# Fitting a minibinder to DnaD

A tyrosine sits on one strand of DnaD, a DNA replication protein from Lactobacillales, offering a partner both an aromatic ring and hydrogen-bonding groups. A 69-residue minibinder was modelled against this site. All structures and binding outcomes here were computed, and none was measured.

Target sequence: MTYFDAFKTGNLVLPSALLLHFKELFPSSEDFLVWQFFYLQNTTALGDVSPSQIAEIIGKEVADVNQSISNLTENGLLQYRTIELNGEIELIFDASLAFERLDSLLDTQTPVATAQNPKIN

Starting binder: SNFMPRLRVRRDAQGRPRYELLIEGEATERQYREAEAISRELNRAVDRGKTAEEVARLLEERANALQRQ

The predicted pose of the binder on its target:
């Protein structure tokens, strides 16, 4: 039997609608790629990935990744939030605001022949 | 801006939290000084008896403001 160690470290899970509409939500494809690293950090037990590590992984300079982070922050697609872990304040970089925007986008794009609002969980 | 603030928490001899807002990446001297000022502001809030929730709210507001500069 073949064992797939890759599934042990976490999985990137995105709604297909985010991929299909990313141009309307993110400033660029590079910014969308960088955003996915922070979303992965939000949703898995993987350790934080620094801007320099992201740059190495995607084949870019650190300055390019930092520019993407700045673009995402200016557009409200990343923001700092505080949480409590083990009785201590932690500062996290929250990527989840894109999904509120996706919901709003899909509500305005409901086909004329169908007046349904799908629920997205 | 080409930087990310990060929070470090330590405890003093009395068990009170001590906050340090660190900068990773490229930041201007003004931004480094602002991070230091935020750290002092958080620690003064602790010294004045502010709750953890009040300190967290202050940190969140200041970190986002710093990032948007």
């Amino acid at each position: 039997m073949t064992y797939f160690d890759a599934f042990k470290t976490g999985n990137l899970v995105l709604p297909s609608a985010l991929l299909l509409h990313f141009k309307e939500l993110f400033p660029s494809s590079e910014d969308f790629l960088v955003w996915q690293f922070f979303y992965l950090q939000n949703t898995t037990a993987l350790g934080d990935v620094s801007p320099s590590q992201i740059a190495e992984i995607i084949g870019k300079e650190v300055a390019d990744v930092n520019q993407s982070i700045s673009n995402l922050t200016e557009n409200g697609l990343l923001q700092y939030r505080t949480i409590e872990l083990n009785g201590e304040i932690e500062l996290i970089f929250d990527a989840s605001l894109a999904f509120e925007r996706l919901d709003s986008l899909l509500d305005t794009q409901t086909p004329v022949a169908t007046a349904q609002n799908p629920k997205i969980n | 801006s080409n930087f990310m603030p990060r929070l470090r928490v330590r405890r003093d001899a009395q068990g009170r939290p001590r906050y340090e807002l660190l900068i990773e990446g490229e930041a201007t001297e003004r931004q480094y000084r602002e991070a230091e000022a935020i750290s002092r502001e958080l620690n003064r809030a602790v010294d004045r008896g502010k709750t953890a929730e009040e300190v967290a709210r202050l940190l969140e507001e200041r970190a986002n403001a710093l990032q948007r500069q």

The binder's second helix lay against that tyrosine, the target's Tyr80, and ran past Thr82 to Ile89 and Leu91. Its first strand also met the target, with Met4 among Phe38, Pro51, Ile69 and Phe93.

A script chose the edits, all on the binder. Each variant was built from and compared with the best design so far, called the reference.

## Variant 1

Arg6Glu + Tyr19Gln + Ala52Gly ranked far lower, with no reliable pose. The binder's Arg6 had formed a salt bridge with the target's Asp48, which glutamate would probably repel. The other edits thinned the nonpolar cover on the target's Ile89.

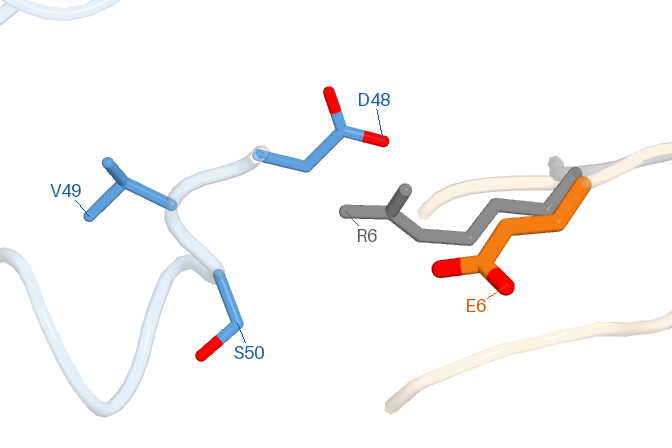
Arg6Glu near the target's Asp48, Val49 and Ser50, with the old side chain gray, the new one orange and target residues blue. The close-ups each come from a single predicted structure, whose polar contacts are dashed; the text follows the consensus of the predictions, so the two can differ.

## Variant 2

With Val55Phe + Leu59Trp + Asn64Leu, predicted binding was much weaker, and the complex could not be modelled confidently. Larger rings may have crowded the target's Ile89, Thr82 and Leu91. Leucine also lacks the amide with which the binder's Asn64 had hydrogen-bonded to the target's Tyr80 backbone.

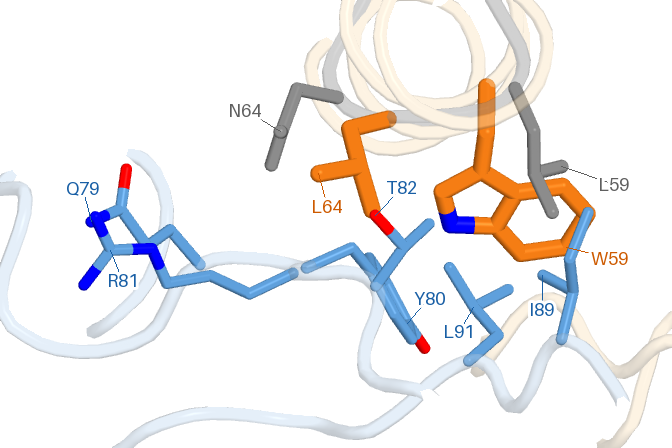
Leu59Trp and Asn64Leu, laid onto the reference pose near the target's Tyr80, Thr82 and Leu91.

## Variant 3

Ala56Gln + Leu59Phe + Asn64Phe had a large negative predicted effect and left the binder's placement uncertain. All enlarged helix residues that had rested on the target's Tyr80, Thr82, Ile89 or Leu91. Crowding was plausible, as was the loss of the binder's Asn64 hydrogen bond.

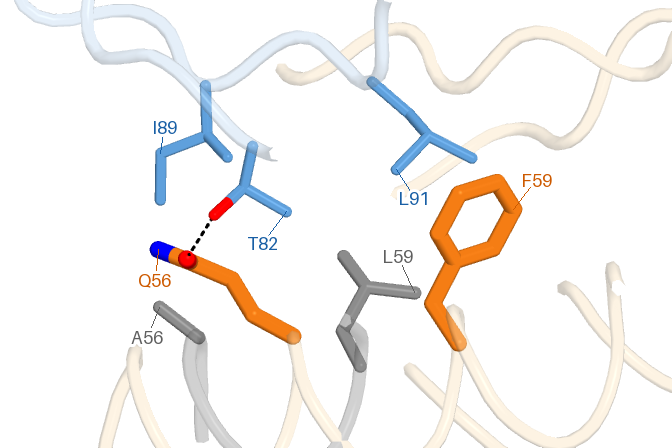
Ala56Gln and Leu59Phe beside the target's Thr82, Ile89 and Leu91.

## Variant 4

Ala52Arg + Ala56Leu + Gln67Met ranked about level with the reference and was not kept. Where alanine had only grazed the target's Ile89, arginine lay against it and formed a salt bridge with Glu84. The binder's Leu56 and Met67 kept their predecessors' partners. Elsewhere, its Arg11 lost the target's Glu88 and its Tyr19 left Ile89, perhaps offsetting the gain.

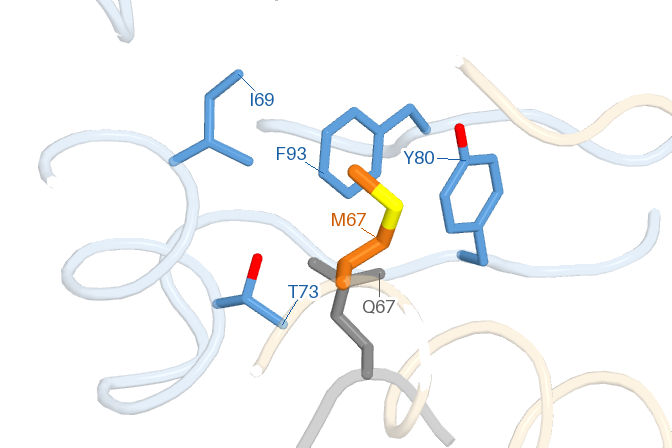
Gln67Met among the target's Ile69, Thr73, Tyr80 and Phe93.

## Variant 5

For Asn2Asp + Ala63Tyr + Asn64Arg, predicted binding was far weaker, and no dependable pose emerged. The binder's small Ala63 had nestled against the target's Tyr80 and Leu91, where a tyrosine may not fit. Its Asn64 hydrogen bond was again at stake, and aspartate added charge beside the target's Asn66.

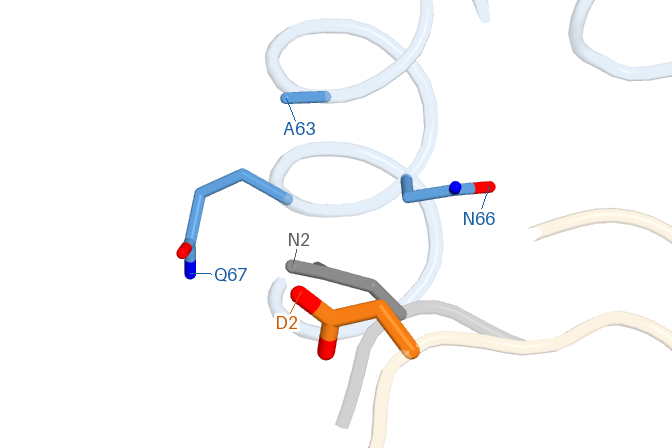
Asn2Asp near the target's Ala63, Asn66 and Gln67.

## Variant 6

Met4Ile + Arg6Glu + Glu60Asp ranked much lower, without a convincing complex. Besides reversing the charge facing the target's Asp48, it swapped flexible methionine for a branched residue near Phe38 and Phe93. Aspartate may also have been too short to reach the target's Thr82 backbone, as the binder's Glu60 had.

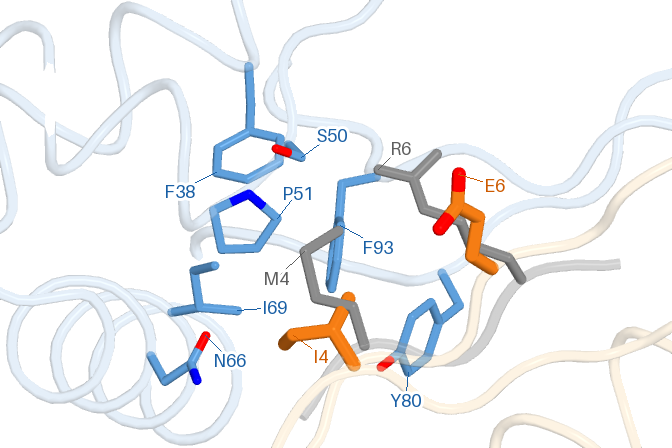
Met4Ile and Arg6Glu with the target's Phe38, Ser50, Pro51 and Phe93.

## Variant 7

The predicted effect of Arg11Glu + Tyr19Asn + Leu21Lys was strongly negative, and the pose was unresolved. An acid replaced the arginine paired with the target's Glu88, and a small amide replaced the ring on Ile89. The binder's Leu21 had hardly met the target, so lysine there may have mattered more to the fold.

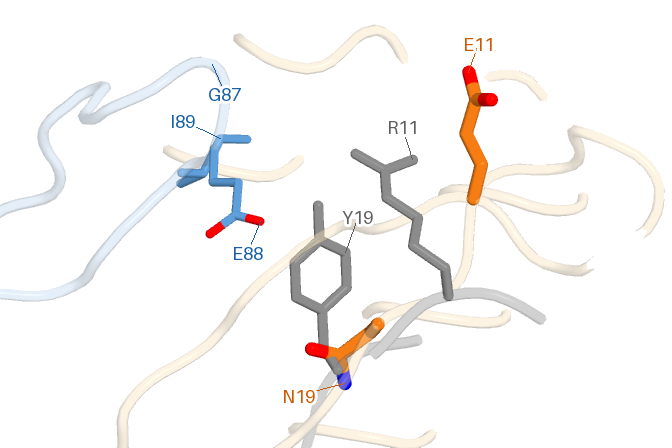
Tyr19Asn and Arg11Glu beside the target's Gly87, Glu88 and Ile89.

## Variant 8

Met4Gln + Leu7Arg + Leu59Lys fell far down the ranking, with no trustworthy pose. Each edit put a polar or charged group where a nonpolar side chain had covered target residues such as Phe93, Ile89 and Leu91. Shedding water from such groups without finding them partners is usually costly.

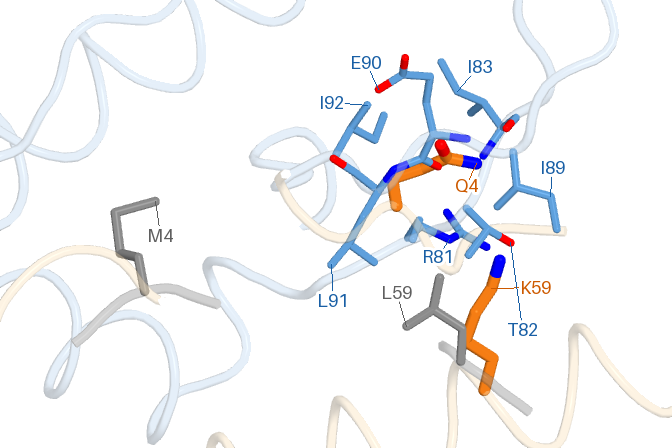
Met4Gln and Leu59Lys, laid onto the reference pose, with the target's Thr82, Ile89 and Leu91.

## Variant 9

Glu26Pro + Ala52Arg + Gln67Trp ranked higher and became the reference. The binder's Arg52 bridged to the target's Glu84, hydrogen-bonded to the Gly87 backbone and rested on Ile89, while its Arg11 kept Glu88. The tryptophan held the target's Tyr80 but gave up Thr73, and the proline made no lasting contact. Arginine seemed the likeliest contributor, though it had brought no net gain in variant 4.

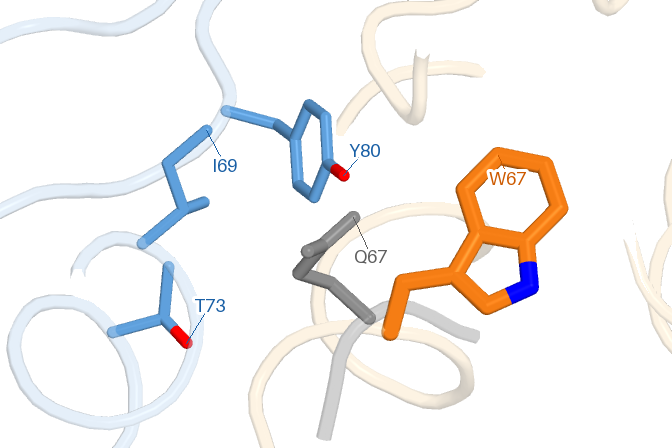
Gln67Trp beside the target's Ile69, Thr73 and Tyr80.

## Variant 10

Phe3Ser + Ala56Glu + Trp67Phe made predicted binding much weaker. The binder's Phe67 still met the target's Tyr80, and Ser3 lost only glancing contacts. Glu56 put a charge against the target's Thr82 and Ile89, plausibly a poor fit. The backbone hydrogen bond from that position to Thr82 vanished, as did the contact between the binder's Val55 and the target's Ile89.

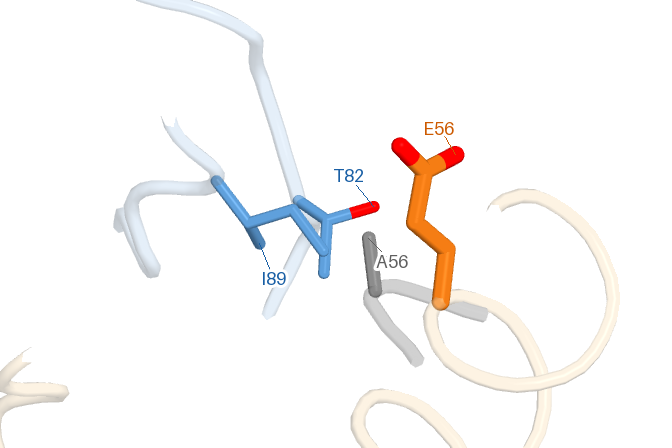
Ala56Glu against the target's Thr82 and Ile89.

## Variant 11

Met4Phe + Leu7Met + Asn64Gln ranked far lower. The binder shifted, with its Phe4 leaving the target's Pro51 for Val49 and Ser50 and its Met7 only brushing Ile89. Gln64 still touched the target's Tyr80 but missed the backbone hydrogen bond, suggesting that the amide needed asparagine's shorter reach.

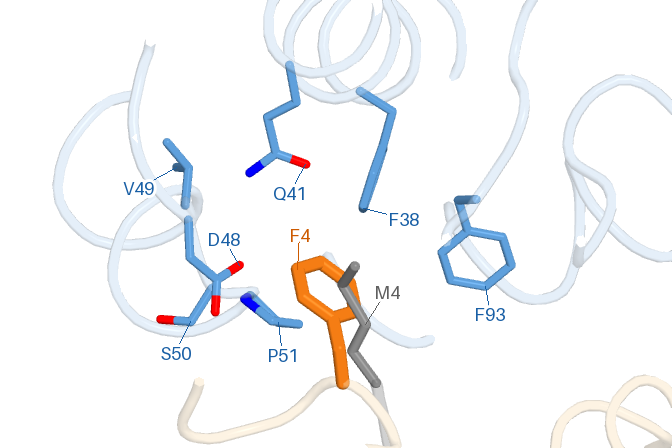
Met4Phe among the target's Phe38, Val49, Ser50, Pro51 and Phe93.

## Variant 12

Val9Met + Ala56Leu + Trp67Met had a sharply negative predicted effect and yielded no credible pose. The last two substitutions had been tolerated in variant 4, so suspicion fell on the longer residue at binder position 9, beside the target's Glu88. The reference had changed since then, however, leaving the cause unsettled.

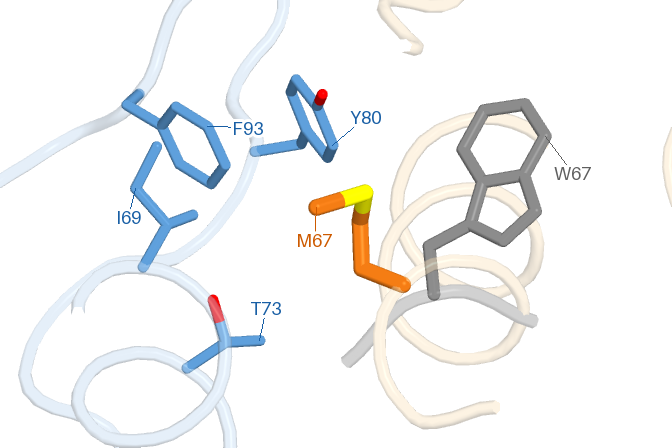
Trp67Met near the target's Ile69, Thr73, Tyr80 and Phe93.

## Variant 13

Predicted binding for Phe3Ala + Leu7Glu + Ala56Pro was far weaker. The binder's Glu7 left the target's Ile89 and sat close to the like-charged Glu90. Pro56 kept alanine's neighbours but lost the backbone hydrogen bond to the target's Thr82, and may have strained the helix. The binder's Arg52 also slipped off Gly87 and Ile89.

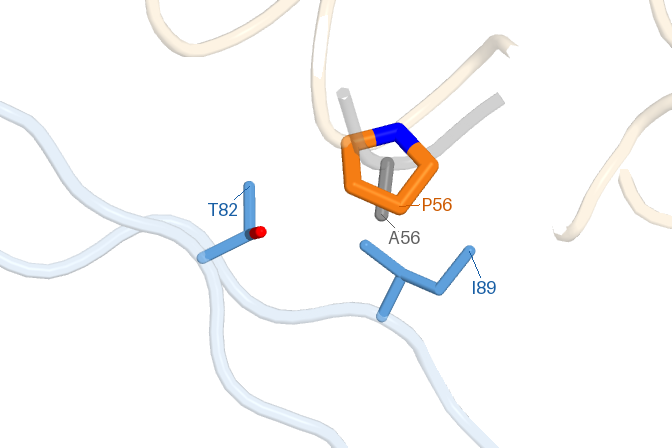
Ala56Pro beside the target's Thr82 and Ile89.

## Variant 14

Arg11Pro + Arg52Asn + Gln69Met ranked lower. Proline gave up the salt bridge to the target's Glu88. Asparagine still hydrogen-bonded to the target's Glu84 and Gly87, but lacked arginine's charge and its contact with Ile89. Since binder position 69 had scarcely touched the target, the lost charge pairs were the likelier cause.

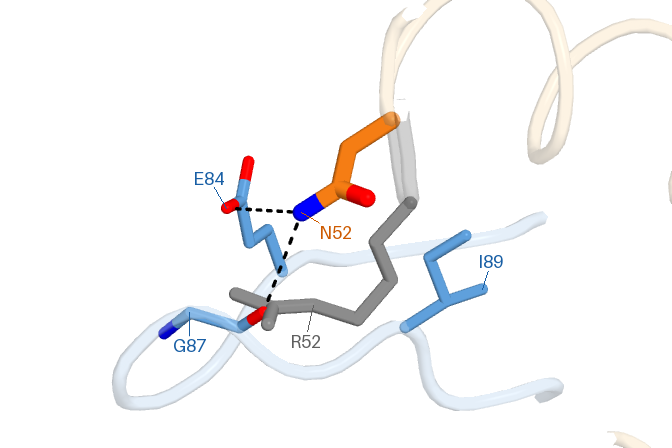
Arg52Asn with the target's Glu84, Gly87 and Ile89.

## Variant 15

With Asn2Gln + Met4Ala + Tyr19Gln, the predicted effect was large and negative. Alanine no longer reached the target's Phe38, Pro51 and Phe93, and the binder's Gln19 lost Ile89. The pose moved, with its Gln2 settling on the target's Ser50. Losing nonpolar contact in both places probably loosened the fit.

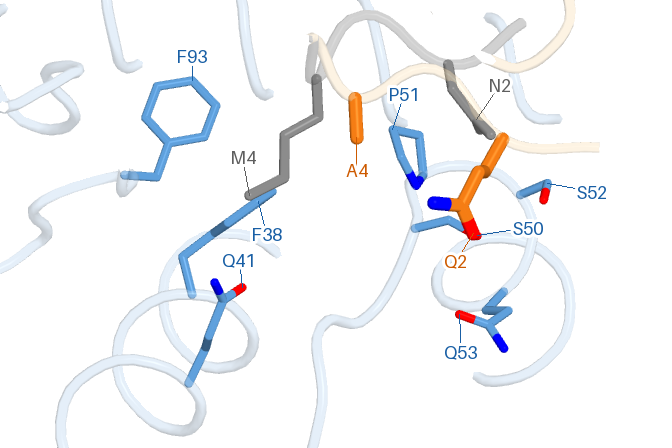
Asn2Gln and Met4Ala near the target's Phe38, Ser50, Pro51 and Phe93.

## Variant 16

Pro5Leu + Glu34Val + Trp67Gln ranked far higher and became the reference. The binder's Leu5 stayed against the target's Tyr80 and added a backbone hydrogen bond to it, although proline had also made one in variant 13. The restored Gln67 regained the target's Thr73 and hydrogen-bonded to Tyr80, while the binder's Asn2 bonded to Ser70. Val34 had no steady target contact. The added hydrogen bonds may explain the gain, but no edit was tested alone.

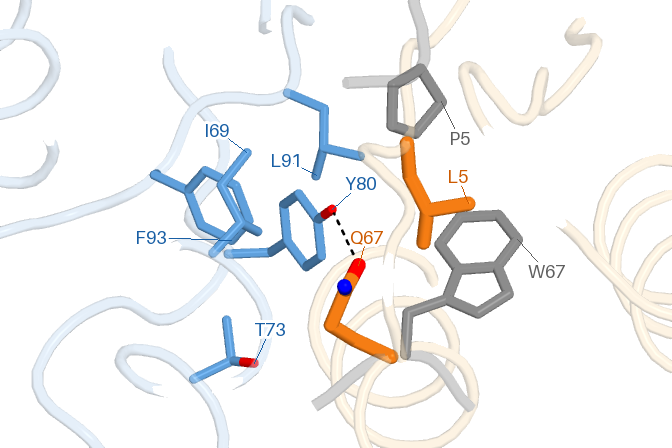
Trp67Gln and Pro5Leu around the target's Thr73, Tyr80 and Leu91.

## Variant 17

Leu5Phe + Leu7Ala + Tyr19Met gave much weaker predicted binding. The binder's Phe5 preserved the contacts with the target's Tyr80, and its Met19 still met Ile89. Ala7, however, only skimmed Ile89, and the binder's Asn2 lost the target's Ser70. These modest changes only partly explained so large a drop.

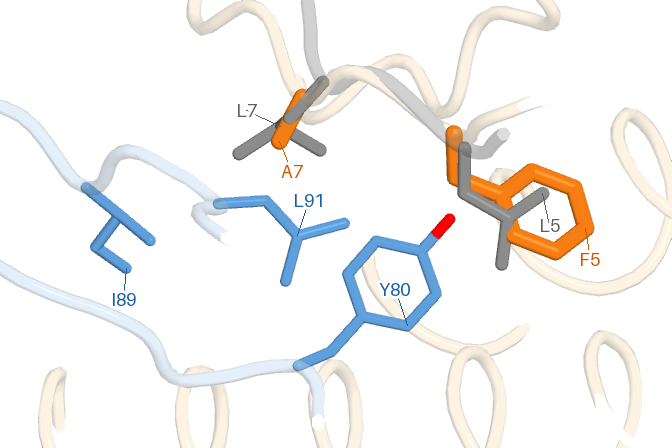
Leu5Phe and Leu7Ala beside the target's Tyr80, Ile89 and Leu91.

## What the target wants

The best design was variant 16, which ranked far above the start and had a confidently modelled interface. It carried Pro5Leu + Glu26Pro + Glu34Val + Ala52Arg, with position 67 back at glutamine.

Final binder: SNFMLRLRVRRDAQGRPRYELLIEGPATERQYRVAEAISRELNRAVDRGKTREEVARLLEERANALQRQ

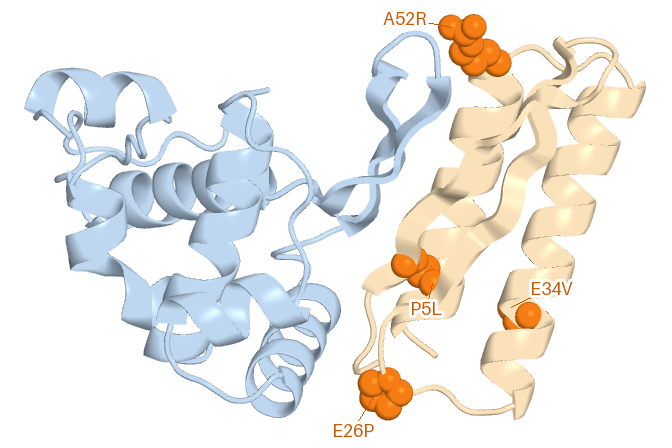
The final complex, with the target pale blue, the binder pale orange and side chains that differ from the start as orange spheres.

Because edits came in groups, single-position preferences remain inferences. The predictions favored surrounding the target's Tyr80 with packing and hydrogen bonds, supplied by the binder's Leu5, small Ala63, and the amides of Asn64 and Gln67. The binder's Glu60 and Asn2 added hydrogen bonds to the target's Thr82 and Ser70.

They also favored flexible Met4 against the target's Phe38, Pro51 and Phe93, and largely nonpolar cover for its Ile89 and Leu91 from the binder's Leu7, Tyr19, Val55, Ala56 and Leu59. Arginines at binder positions 6, 11 and 52 matched the target's Asp48, Glu88 and Glu84.

The predictions argued against acids facing those acids, charges on the nonpolar patches, shrinking the binder's Met4 or Leu7, replacing its Asn64, and bulky rings at its positions 55, 59 and 63.